# Substitutions in a minibinder against CoA transferase subunit A

The target is CoA transferase subunit A from unclassified Candidatus Rokubacteria.

Target sequence: MNALQAGVMNVPFAPVRGLLHTDYMKVRPDFRTMANPYDPSEEIALVPAIAPDVAVFHGFRGDRAGNVVTSGALDAKLIAQASRVTIATVEEVVDADLAREPHTGALVSGIHVTAVVEVPRGAHPTACAGYYADDVEHIREYLRAAAADETFRAYLARYVLGTRDHAEYLARVAEGRVAVASGP

Starting minibinder: GPRVVLPNATREELREVHERLLESPPSGFVPPALVQQLKEIVRRVASLDPQDFVRRLLRNHDFFRRDFFRR

Nothing here comes from an assay: the structures and all effects on binding are a model's predictions.

## R55Y

What happens when tyrosine replaces Arg55 in the binder's third helix? The result is a large predicted loss. The arginine only grazes target Leu161, yet with tyrosine the model cannot place the binder reliably. So faint a contact does not explain the loss. The starting design remains the template, the best design so far, on which the next candidate is built.

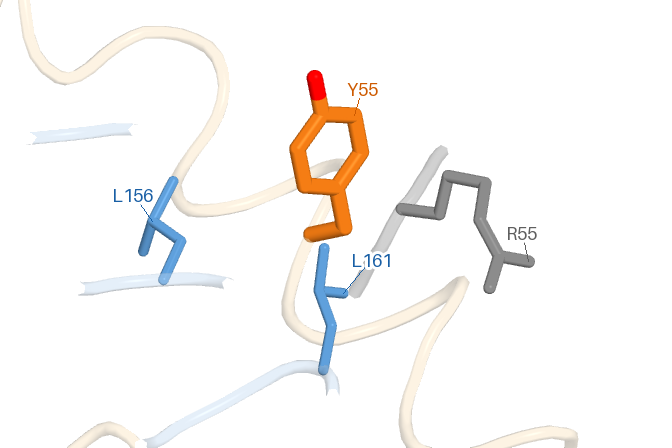
R55Y beside target Leu156 and Leu161, with the old side chain gray, the new one orange and target residues blue. Each close-up shows one of several predicted models, with close polar atoms joined by dashes; the discussion ignores those that don't recur across predictions.

## Q36M

How does methionine fare in place of Gln36, in the binder's second helix? It brings a predicted loss, and the template stands. Glutamine hydrogen-bonds to the backbone of target Tyr159 and rests against target Tyr169. Methionine lacks the amide for that bond, but this candidate has no dependable modelled complex, so the cause is uncertain.

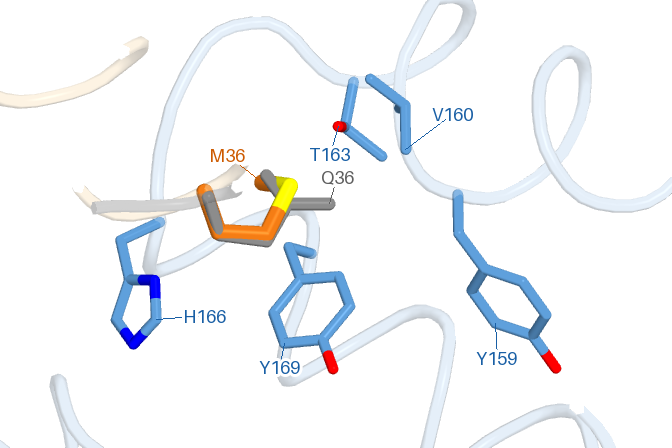
Q36M with target Tyr159, Val160 and Tyr169.

## R43Q

Does it matter if binder Arg43, farther along that helix, becomes glutamine? It does: the predicted loss is large, and arginine stays. It lies against target Asp165, whereas the glutamine candidate finds no convincing placement. A long, positive side chain plausibly suits this acidic neighbor, although no salt bridge is modelled.

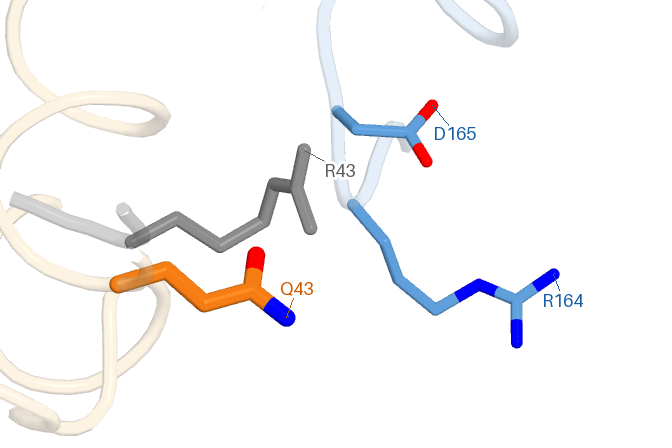
R43Q with target Arg164 and Asp165.

## Q51W

And if tryptophan takes the place of Gln51 in the binder's third helix? A large predicted loss follows, leaving the template unchanged. Glutamine hydrogen-bonds to the backbone of target Thr163 and leans on target Arg164. With tryptophan, the binder's position becomes uncertain. The bulky ring may fit poorly against this target loop.

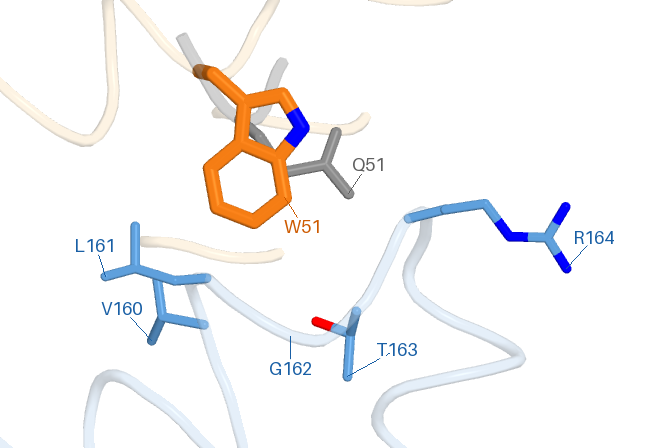
Q51W with target Leu161, Thr163 and Arg164.

## Q36L

What does leucine do at binder position 36? It gives a large predicted gain and becomes part of the template. The hydrogen bond to target Tyr159 disappears, while leucine keeps the contact with target Tyr169 and adds target Val160. A nonpolar side chain appears to suit this patch. Methionine is also nonpolar and fares poorly, so leucine's shorter, branched shape probably matters too.

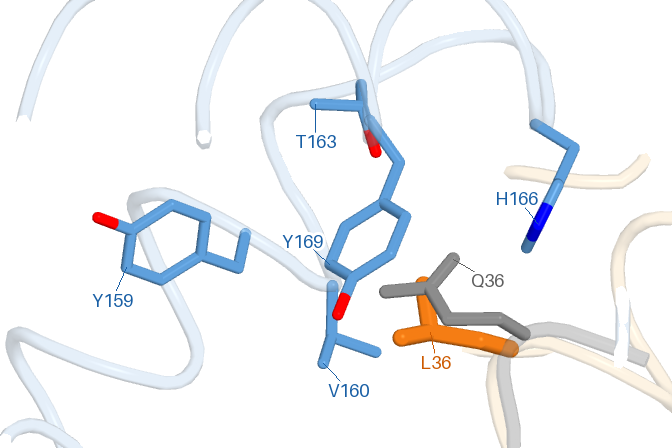
Q36L with target Tyr159, Val160 and Tyr169.

## P32L

What comes of exchanging Pro32, early in the binder's second helix, for leucine? This is a predicted gain, and the template now carries P32L+Q36L. Proline touches target Tyr142, Phe152, Tyr155 and Leu156. Leucine keeps the tyrosines, leaves the others and reaches target Pro125, suggesting that its reach suits this ring-lined surface.

Other contacts adjust and may contribute. Binder Gln51 settles against target Thr163 and Arg164, while binder Leu36 parts from target Val160.

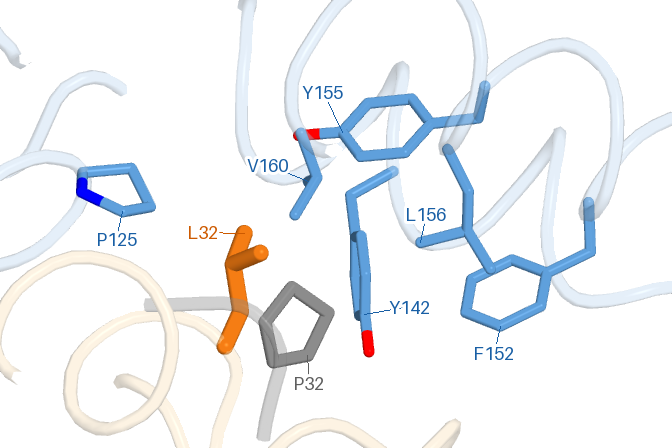
P32L with target Pro125, Tyr142, Phe152 and Tyr155.

## V5A

How much changes when Val5, in the binder's strand, shrinks to alanine? Predicted binding is essentially unchanged, so the template keeps valine. Either residue touches target Arg64 and pairs backbone to backbone with target Val116, an interaction that needs no particular side chain. New contacts from binder Val4 and Val45 to target Val117 bring no net benefit.

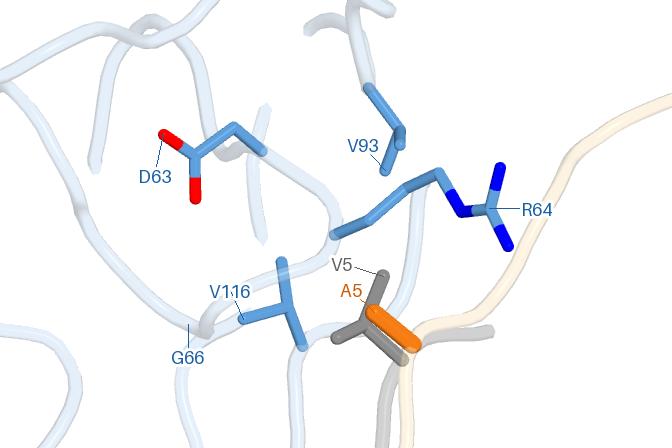
V5A with target Arg64, Val93 and Val116.

## Q51N

What if binder Gln51 is shortened to asparagine? The prediction stays about level, and the substitution is not adopted. Glutamine here bonds to the backbone of target Leu161 and lies against target Thr163 and Arg164. Asparagine keeps that bond, adds another to the Thr163 backbone and rests on Leu161 instead. Either amide seems able to serve this loop.

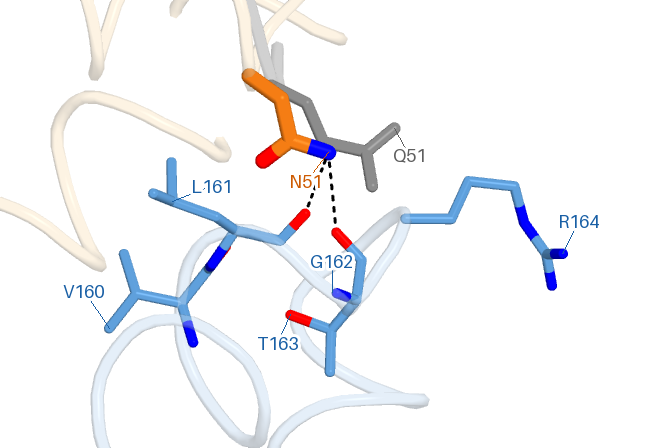
Q51N with target Leu161, Thr163 and Arg164.

## Q37R+Q51L+D67R

How do arginines at binder positions 37 and 67 combine with leucine at 51? Together they produce a predicted loss, and none is kept. In the second helix, Arg37 gives up glutamine's hydrogen bond to target Thr89 and its contact with target Val56, reaching target His58 and Gly122. Leu51 touches target Leu161 but cannot make the amide's hydrogen bond. In the binder's tail, Asp67 rests on target Leu143, whereas Arg67 merely brushes target Val27. The whole binder also shifts, so no single substitution can be blamed.

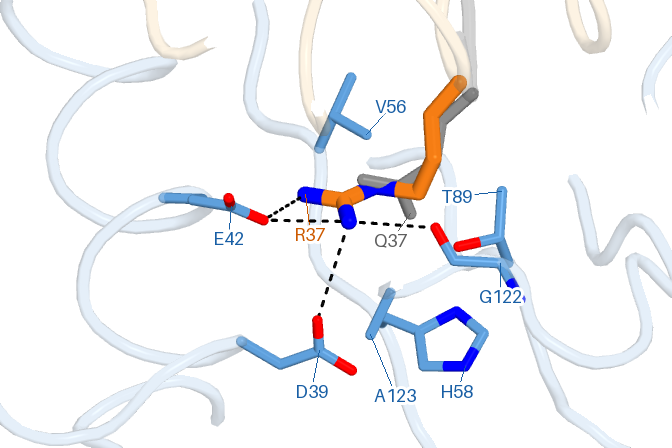
Q37R with target Val56, His58, Thr89 and Gly122.

## F68A

What is the effect of trimming Phe68, in the binder's tail, to alanine? There is no appreciable predicted gain or loss, and the template holds. The ring has no persistent target partner in this template, which may explain the tolerance. Alanine just skims target Leu143, while binder Asp67 loses its contact with that residue.

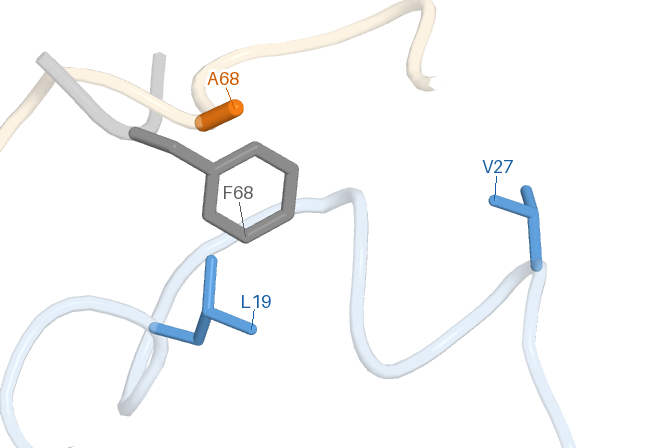
F68A with target Leu19 and Val27.

## P2L+V5A+V17A

Where does the binder end up with leucine at position 2 and alanines at 5 and 17? It makes a predicted gain, and all three substitutions enter the template. Near the binder's amino terminus, Pro2 hardly reaches target Glu118, while Leu2 lies against both that residue and target Pro120. Ala5 preserves the strand's contacts, and Ala17, in the first helix, still meets target Val85. Binder Asn8 also gains a backbone hydrogen bond with target Thr114.

Leucine's added contact is a tempting explanation, since V5A alone is neutral. However, neither P2L nor V17A is tested alone, so the gain belongs to the set.

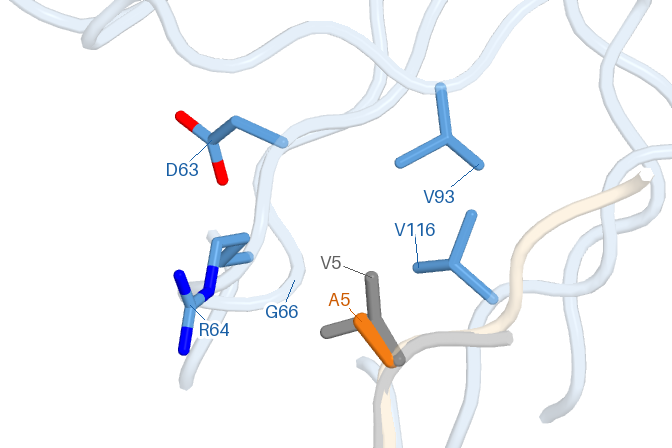
V5A with target Arg64, Val93 and Val116.

## A9G+Q51N+F68A

What happens when glycine at binder loop position 9 accompanies Q51N and F68A? The candidate is predicted to match the template, which stays in place. Gly9, like alanine, only grazes target Thr114. Asn51 preserves the hydrogen bonds to the backbone of target Leu161 and Thr163. Binder Phe68 now rests on target Ile139 and Tyr142, and alanine gives that up. Either those contacts matter little or others compensate, such as binder Leu14 newly meeting target Ile87.

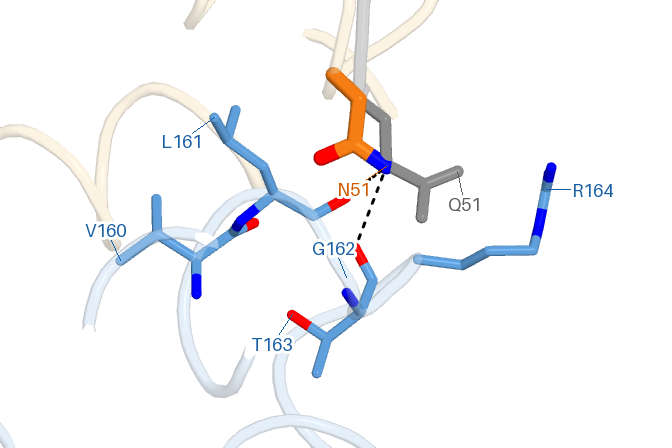
Q51N with target Leu161, Gly162 and Thr163.

## P31F

How does phenylalanine do in place of Pro31, just before the binder's second helix? The model predicts a large loss, so proline is retained. Proline has no lasting target contact, while phenylalanine reaches target Thr126. Elsewhere, binder Asn8, His18 and Arg20 stop packing against target Thr114, Val54 and Asp53, respectively. Proline's rigidity may help hold the binder in shape, which would make it valuable even without a partner.

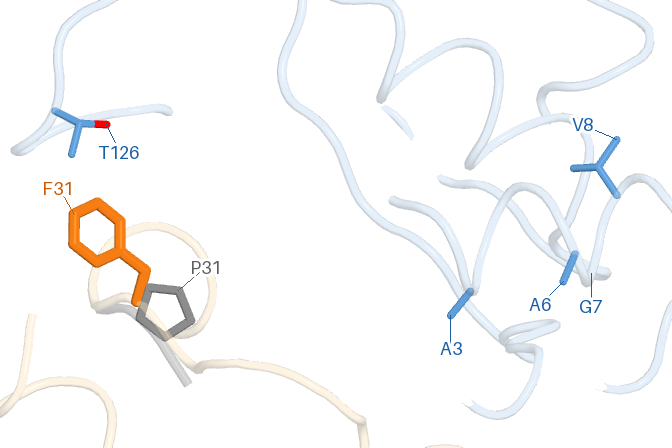
P31F with target Ala3, Ala6 and Thr126.

## A17S+L32F+R65Y

What do serine at 17, phenylalanine at 32 and tyrosine at 65 do to the binder? They amount to a predicted loss and are set aside. Ser17 makes only glancing contact with target Val85, where alanine sits closely. Phe32 keeps target Tyr142 and Tyr155 but trades target Pro125 for Val160.

In the tail, binder Arg65 forms a salt bridge with target Asp149, bonds to the backbone of target Ala146 and touches target Phe152. Tyrosine sustains none of this. That could be costly, but the binder also moves, and the substitutions' effects cannot be separated.

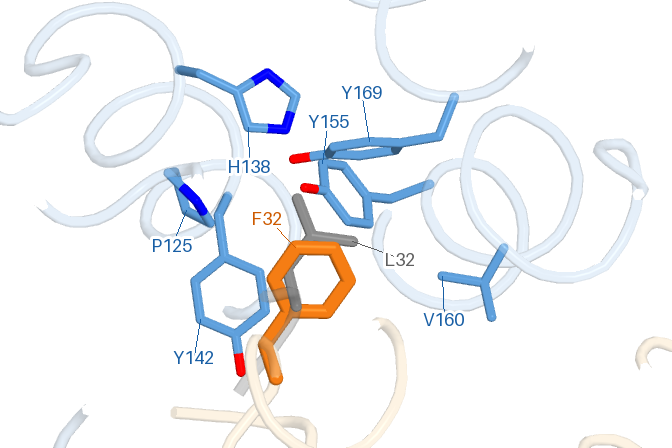
L32F with target Pro125, Tyr142, Tyr155 and Val160.

## Q51N

How does Q51N behave alone on the current template? Again, predicted binding scarcely moves, and glutamine stays. Both amides bond to the backbone of target Leu161 and Thr163, though asparagine no longer packs against target Thr163 and Arg164. The hydrogen bonds may matter more here than the extra surface.

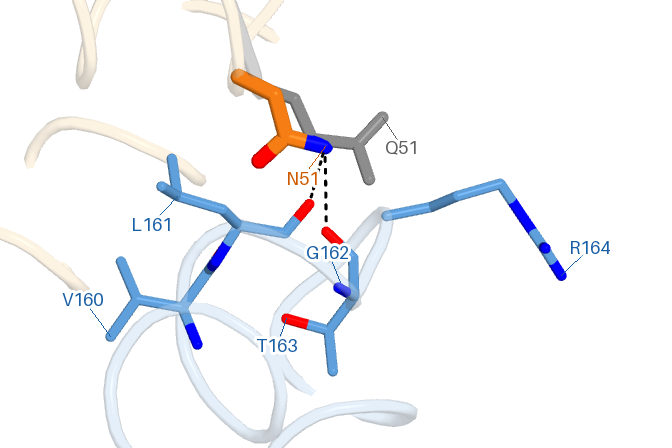
Q51N with target Leu161, Thr163 and Arg164.

## K39L

What follows when leucine replaces Lys39 in the binder's second helix? The candidate suffers a large predicted loss and is dropped. Lysine hydrogen-bonds to the backbone of target Val160 and Thr163 and to the Thr163 side chain, and it lies along target Arg164. Leucine only brushes Val160, and binder Leu34, Leu38 and Val45 lose contacts too. This site appears to need lysine's reach and hydrogen-bonding tip.

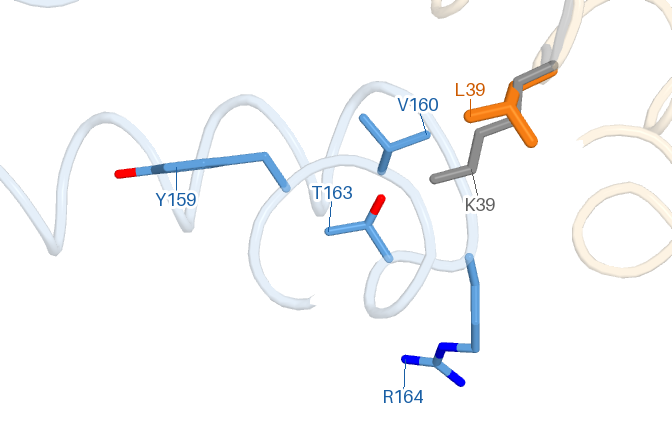
K39L with target Val160, Thr163 and Arg164.

## P2L+V5A+V17A+P32L+Q36L

The best design carries these five substitutions, with a large predicted gain over the start and a confidently modelled interface.

Final sequence: GLRVALPNATREELREAHERLLESPPSGFVPLALVLQLKEIVRRVASLDPQDFVRRLLRNHDFFRRDFFRR

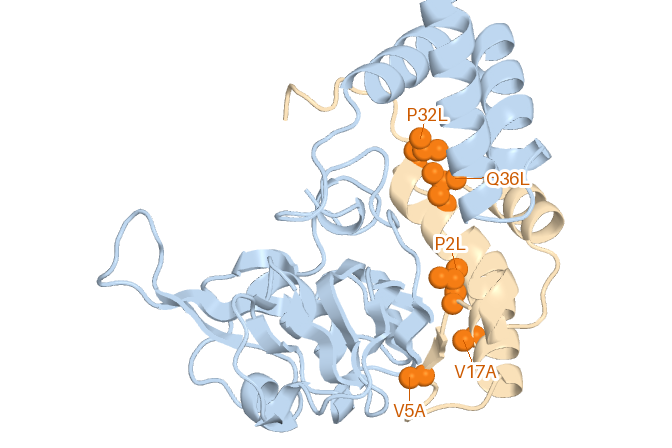
The final complex, with the target pale blue, the binder pale orange and side chains that differ from the start as orange spheres.

So what does this target want from a binder? The predictions favor leucines at binder positions 32 and 36, facing target Tyr142, Tyr155 and Tyr169. On the same helix, nonpolar Leu34, Leu38 and Ile41 cover target Val56, though they were never varied. The binder's strand pairs with target Val116 and Glu118 through its backbone, and position 5 accepts valine or alanine. Binder Leu2 and Ala17 are supported only in combination with Ala5.

Along the target stretch from Val160 to Asp165, the predictions favor polar binder residues: lysine at 39, arginine at 43 and either glutamine or asparagine at 51. They also favor keeping binder Pro31 and Arg55 despite their scant contacts and, less certainly, Gln37 and Arg65. They argue against methionine at 36, leucine at 39, glutamine at 43 and the aromatic rings tried at 31, 51 and 55.